# Tuning a nanobody against an Enterococcus MazF protein

The target, a MazF family toxin-antitoxin protein from Enterococcus, or possibly one domain of it: MIRQNDVLILYIPFNDAAGRGKMRPALFVQRTHSGVKVFRITSKYATKSAKIQKRYYKIKDWKEAGLNKPSWIDIGESASFDLENFSPKKIGTLSTNDINSLAEFIEKYTG

The starting nanobody: QLQLVESGGGLVQAGGSLRLSCTASGRTATMGWFRQGPGKEREFVASIFLPLGTTYYADSVKGRFTISRDNAKNTLYLQMNSLKSEDTAVYYCAKAKRSSMFDLGLSVDDIDVWGKGTRVTVSS

The two are predicted to dock like this:
């Protein structure tokens, strides 16, 4: 069973008309009436603008979370899936340390 | 310390509408409304995960109540339409614990900050 704070690998389509996409890590956030929401996870931090970097949370225990390199959670944008297009593979779960630190990060970012 | 102050309660006829407000003194991720009717336990009404705007409603209020937020004023709202006598209660603004911030259907155990409450009375 997939739960909040699980780290997933799933196919995320590009927004273009090509019908292509990319397998990406993501954080399972919520199951809603209309579908599922995730935050994208990326290792590409340094090449982002300062404005974008301010919404990226650095995962402290990325190896425990099932990731193979230092990674960030983008809390500024979500990806949404209806249930029939949601085909995840669970690779880990955020540590308790990261759950608490991510919550603090989100609180400071949003108001 | 986060402070929550509710307002907007009052007497309203069945079928009427009322909007509750909750002013928060600081930032938080998940907030909600609970209510406690006479002789009843405090029960969940609605929640919102503020970063995404994701809302969730108790079945008893779905379609009649709307939770929302004015980011500029750090104010949470509960718009209550088509009010019924069973909606009579003290309504509480609430902030979810960090460990429950992604949970939408909240229980009292998921809450770490409560407002003082505002009374709503729906007359027949």
């Amino acid at each position: 069973m997939i739960r909040q704070n699980d780290v997933l690998i799933l196919y995320i389509p590009f927004n273009d008309a090509a019908g292509r996409g990319k397998m990406r890590p993501a954080l399972f956030v919520q199951r809603t009436h209309s579908g599922v929401k995730v935050f994208r996870i990326t290792s590409k931090y340094a090449t982002k603008s300062a404005k974008i970097q301010k919404r990226y949370y650095k995962i402290k225990d990325w190896k425990e979370a099932g990731l193979n390199k230092p990674s960030w959670i983008d809390i500024g944008e979500s990806a949404s899936f209806d249930l029939e297009n949601f085909s995840p593979k669970k690779i880990g779960t955020l540590s308790t340390n990261d759950i608490n630190s991510l919550a603090e990060f989100i609180e400071k970012y949003t108001g | 310390q986060l402070q929550l102050v509710e307002s907007g309660g009052g007497l309203v006829q069945a079928g009427g509408s009322l909007r509750l407000s909750c002013t928060a003194s600081g930032r938080t991720a998940t907030m909600g409304w609970f209510r406690q009717g006479p002789g009843k336990e405090r029960e969940f009404v609605a929640s919102i995960f503020l970063p995404l705007g994701t809302t969730y409603y108790a079945d008893s209020v779905k379609g009649r109540f709307t939770i929302s937020r004015d980011n500029a004023k750090n104010t949470l709202y509960l718009q209550m339409n088509s009010l019924k006598s069973e909606d009579t209660a003290v309504y509480y603004c609430a902030k979810a614990k960090r460990s429950s911030m992604f949970d939408l259907g909240l229980s009292v155990d998921d809450i770490d900050v409560w407002g003082k409450g505002t009374r709503v009375t729906v007359s027949s």

The site spans a target helix running from I99 to T110 and neighbouring strands bearing V29, Q30, K37 and F39. At the start, binder F49 and L52 lie against the strands, R98 and M101 meet the helix, and F102 reaches both.

Nothing here rests on measurement: every structure and outcome is computed. Numbering is sequential along each chain, with no antibody scheme, and residues are the binder's unless marked as the target's. Each candidate is built from and compared with the reference, the best design so far.

## 1. D103K

If D103K were adopted, would it be worth keeping? Yes, predicted binding improves, and this becomes the reference. Aspartate and lysine both only graze target Q4, so the contacts do not explain the gain. The charge reversal may act at longer range.

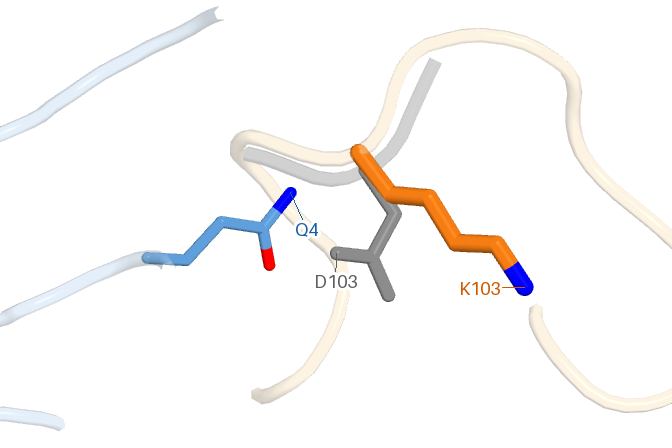
D103K beside target Q4, with the old side chain gray, the new one orange and the target's residues blue. In every panel, a dashed line is a polar contact in that particular model; the text counts only contacts that most of the models share.

## 2. R98K

Does R98K tend to improve or spoil binding? It is predicted to do neither, so the reference stands. Lysine keeps contact with target A103 and E104 and adds target N100, but gives up the salt bridge to target E107. That bridge appears replaceable here.

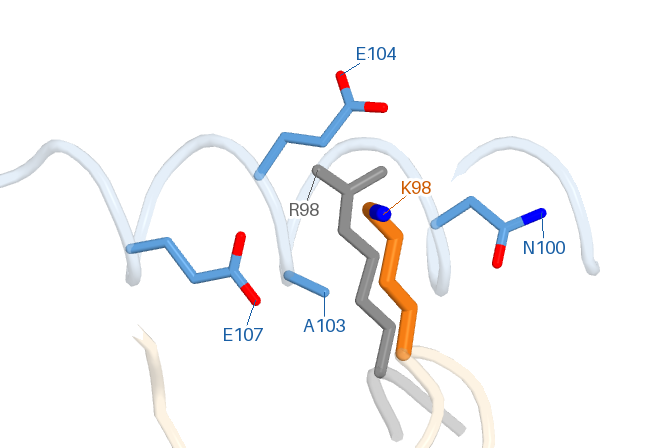
R98K with target N100, A103, E104 and E107.

## 3. R27W+F49Y

What is the net effect of R27W+F49Y? A large loss in predicted binding. In the reference, R27 hydrogen-bonds to the backbone of target K108, and F49 rests against target Q30 and F39. The candidate cannot be placed reliably, so there are no new contacts to show which substitution does the harm.

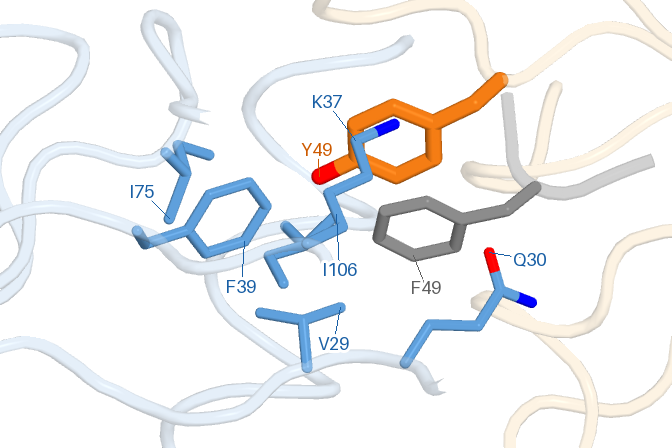
F49Y with target V29, Q30, K37, F39, I75 and I106.

## 4. P51F+R98P

Suppose P51F+R98P is swapped in: is that an upgrade? Yes, a predicted upgrade, and both substitutions enter the reference. Where P51 touches target I106 and T110, F51 reaches target F39, I75, I106 and Y109, a hydrophobic cluster well suited to an aromatic ring. P98 lies against target N100 and A103, without the salt bridge to target E107. F102 also gains a backbone hydrogen bond to target Q30, while F49 loses target F39. Filling the cluster plausibly helps, though the paired change prevents assigning credit.

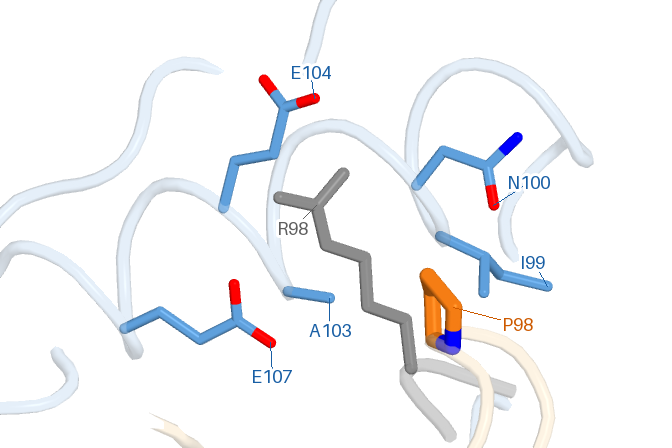
R98P with target I99, N100, A103, E104 and E107.

## 5. T28V+K103L

Would T28V+K103L be worth adopting? Not especially; predicted binding barely changes, and the reference stays. Valine, like threonine, only skims target E107. Leucine sits more closely against target Q4 than lysine does, but a greasy side chain may have little to gain from that polar neighbour.

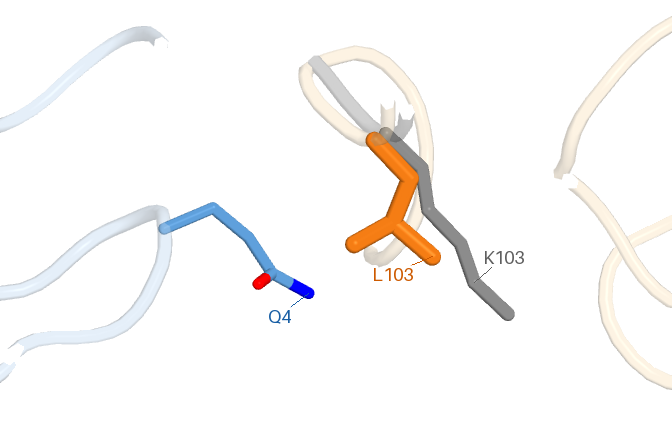
K103L beside target Q4.

## 6. S99A

Does S99A help or hurt binding? Neither, by the prediction, so serine remains. Both side chains make only glancing contact with target N5 and I99, which suggests that the hydroxyl contributes little.

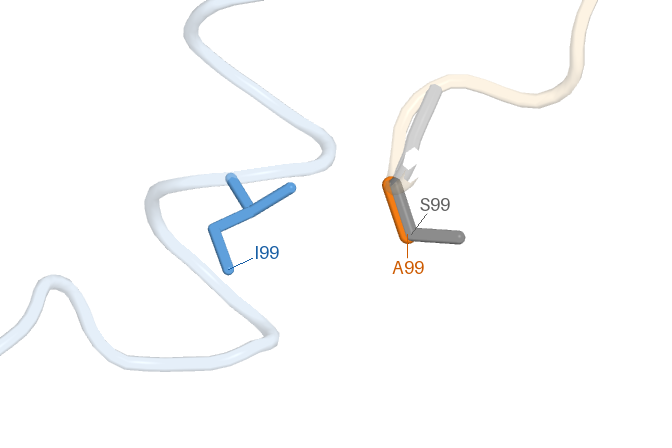
S99A beside target I99.

## 7. S99M+L104Y

What is the net effect of altering the reference to S99M+L104Y? A net loss in predicted binding. M99 now leans on target I99. Y104 keeps leucine's contact with target T32, trades target Q30 for target R31, and hydrogen-bonds to target H33. The added contacts do not account for a loss; leaving target Q30 or accommodating larger side chains might.

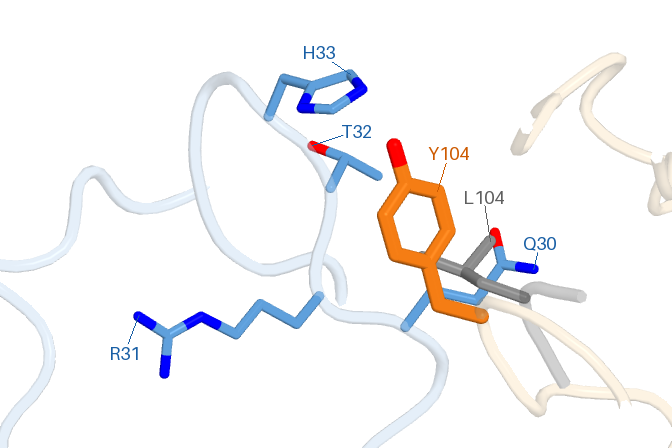
L104Y with target Q30, R31, T32 and H33.

## 8. L52Y+K95R

Suppose L52Y+K95R goes in: would that be an upgrade? No, a predicted downgrade. Y52 retains target F39 and S78, adds target K37 and hydrogen-bonds to target S78. R95 preserves lysine's salt bridge to target E107. Either larger side chain could fit less comfortably, but the contacts reveal no clear cause.

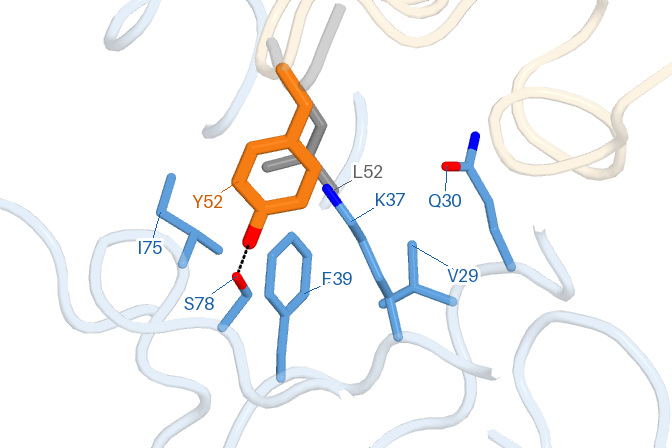
L52Y with target V29, Q30, K37, F39, I75 and S78.

## 9. L52G

If L52G were adopted, would it be worth keeping? No, predicted binding declines. Leucine covers target F39 and S78, whereas glycine merely brushes target K37. New hydrogen bonds, from T54 to target K37 and from the F102 backbone to target Q4, do not make up the difference. Lost hydrophobic packing is the likely cost, perhaps along with a floppier loop.

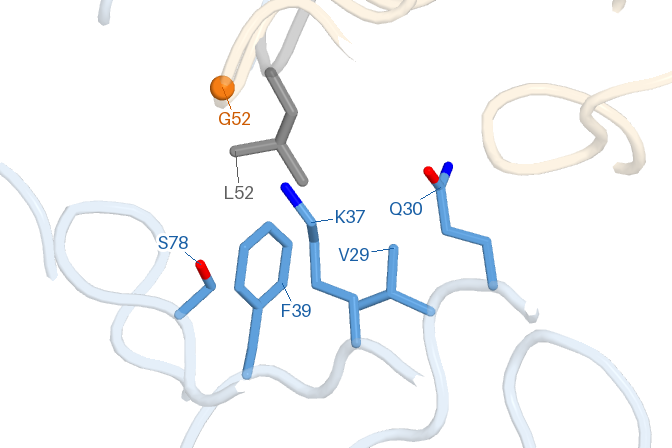
L52G with target V29, Q30, K37, F39 and S78.

## 10. R27H+T28H

Does R27H+T28H tend to improve or spoil binding? It seems to do neither in the model, and the reference holds. H27 stays against target E107 but lacks arginine's hydrogen bonds to the backbone of target E107 and Y109. Position 28 remains marginal, while A29 gains contact with target E107. This edge of the interface appears tolerant.

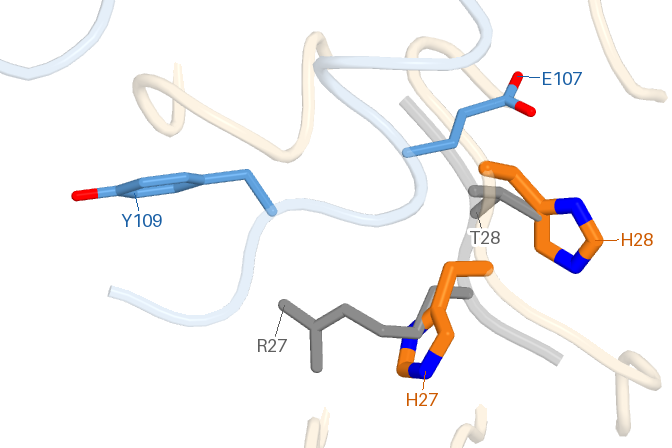
R27H+T28H with target E107 and Y109.

## 11. P98V

What does P98V do to binding overall? It brings a predicted net loss. Valine meets target N100 and A103 just as proline does, but M101 loses contact with target L102. Proline's ring may hold the loop in a useful shape that the branched valine does not support.

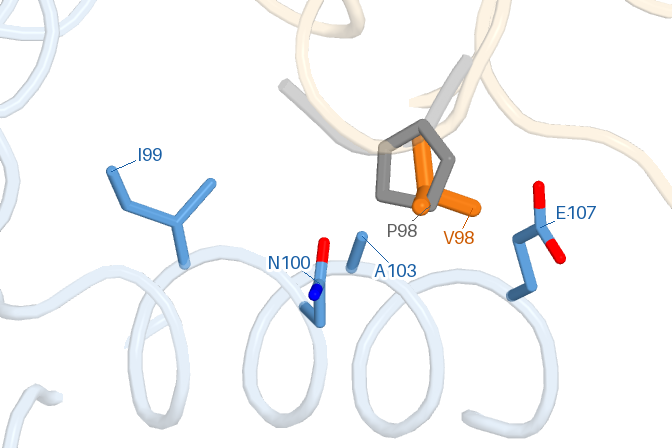
P98V with target I99, N100, A103 and E107.

## 12. A29L+F102W

Would swapping in A29L+F102W be an upgrade? No, a large predicted downgrade. L29 presses against target A103, I106 and E107, on a helix that alanine scarcely reaches. W102 forms new hydrogen bonds with target Q4 and N5, but loses phenylalanine's packing with target L27 and L102. P98 also loses target A103. Tryptophan may be too bulky to seat in this hydrophobic patch, or leucine may push the binder off the helix; the pair leaves both possibilities open.

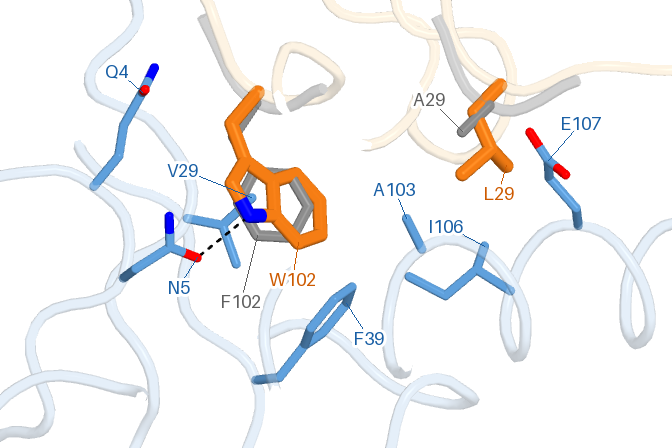
A29L+F102W with target Q4, N5, V29, F39, A103, I106 and E107.

## 13. P98R+L104D

Would P98R+L104D be worth keeping? Yes, predicted binding improves, and this becomes the reference. The restored arginine lies along target A103 and E104 and regains its salt bridge to target E107. D104 exchanges leucine's packing against target Q30 and T32 for a hydrogen bond to target Q4. Y56 now meets target Q30, while F102 loses its backbone bond there. Both new side chains find plausible polar partners, but their separate contributions are unknown.

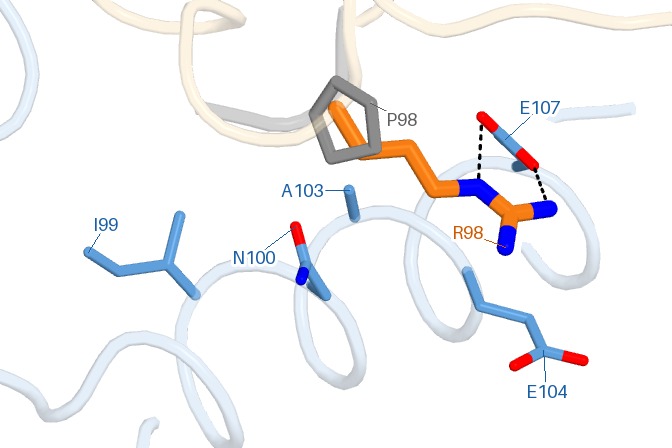
P98R with target I99, N100, A103, E104 and E107.

## 14. R27D

Is R27D likely to improve binding or spoil it? Neither is predicted, so arginine stays. Aspartate drops the hydrogen bond to the backbone of target K108 and hardly reaches the target. Meanwhile K95, R98 and M101 gain contacts with target E107, which may compensate. Tolerating a charge reversal suggests that position 27 is peripheral.

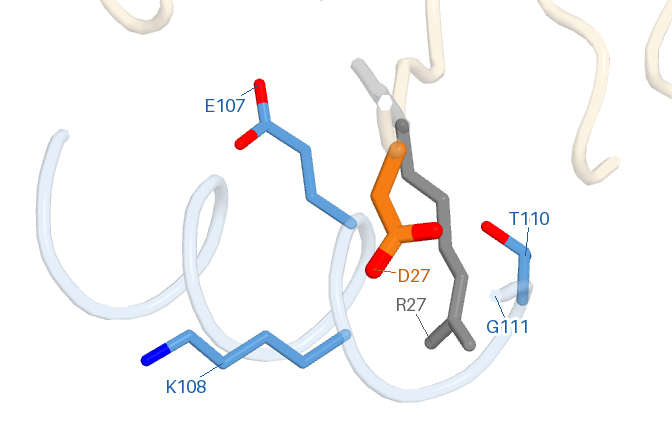
R27D with target E107, K108, T110 and G111.

## 15. F51Y

What is the net effect of F51Y? Essentially none on predicted binding, and the reference is unchanged. Tyrosine keeps the contacts with target F39, I75, I106 and Y109 and adds a hydrogen bond to the backbone of target I75. That bond may only repay the cost of taking the hydroxyl out of water.

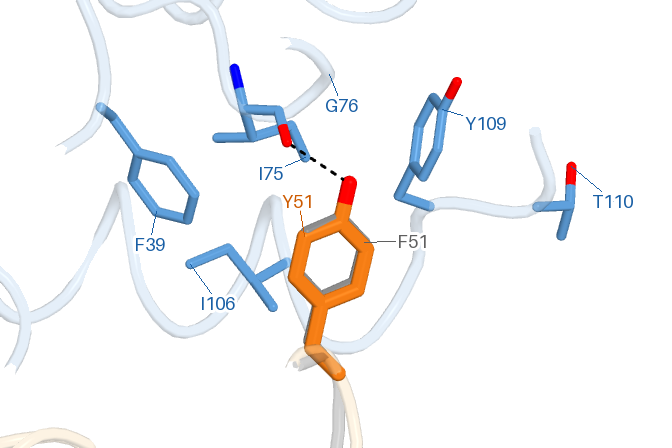
F51Y with target F39, I75, G76, I106, Y109 and T110.

## 16. F49R+D104I

Suppose F49R+D104I is introduced: is that an upgrade? No, a large predicted downgrade. In the reference, F49 lies against target Q30 and I106, and D104 hydrogen-bonds to target Q4. The candidate yields no trustworthy bound arrangement to compare. Putting a charge near target I106 could be costly, as could removing the hydrogen bond, but neither is tested alone.

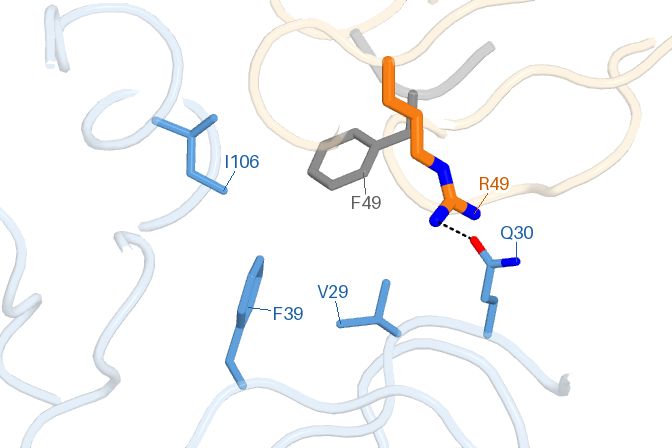
F49R with target V29, Q30, F39 and I106.

## 17. L52Y+R98H

If L52Y+R98H were adopted, would it be worth keeping? No, predicted binding declines. Y52 keeps leucine's contacts and adds target V29 and a hydrogen bond to the backbone of target V38. H98 touches more of the helix but replaces the salt bridge to target E107 with a hydrogen bond. Since lysine sheds that bridge harmlessly and L52Y also features in an earlier loss, suspicion falls on the tyrosine, without proof.

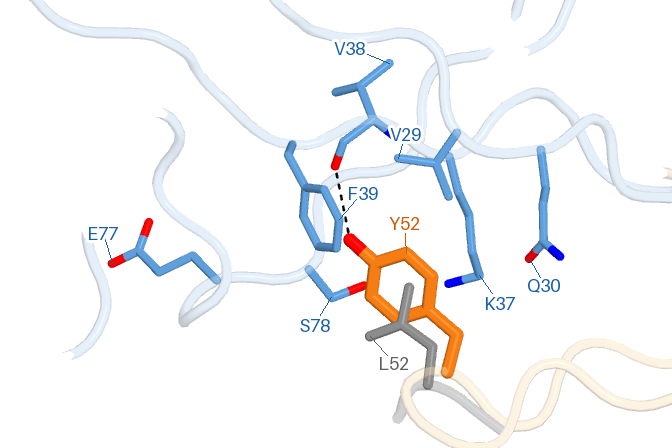
L52Y with target V29, Q30, K37, V38, F39, E77 and S78.

## What this target wants

The best design is candidate 13, which carries P51F+D103K+L104D and is predicted to bind far better than the start, with a confidently modelled interface.

Its sequence: QLQLVESGGGLVQAGGSLRLSCTASGRTATMGWFRQGPGKEREFVASIFLFLGTTYYADSVKGRFTISRDNAKNTLYLQMNSLKSEDTAVYYCAKAKRSSMFKDGLSVDDIDVWGKGTRVTVSS

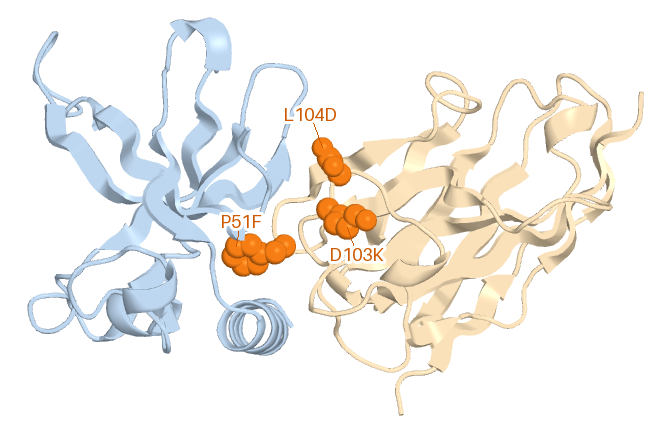
The whole final complex, with the target pale blue, the binder pale orange and the side chains that differ from the start as orange spheres.

The predictions favor a hydrophobic core over target F39 and I106: phenylalanine at binder positions 49 and 102, phenylalanine or tyrosine at 51, and leucine at 52, with the untested M101 alongside. Around it they favor a polar rim, where R98 pairs with target E107, D104 bonds to target Q4, and T54 and Y56 meet target Q30. Position 98 also accepts lysine, and prefers proline to valine. At 103, lysine beats aspartate, and leucine's similar showing in a paired change suggests that removing the acid matters most. Positions 27 and 28 allow some variety, and 99 accepts alanine.

The predictions argue against stripping the side chain from position 52. On the weaker evidence of paired substitutions, they also disfavor replacing F49, enlarging F102 to tryptophan, and placing tyrosine at 52 or 104. Extra hydrogen bonds repeatedly fail to improve predicted binding, so preserving the fit of the core appears to come first.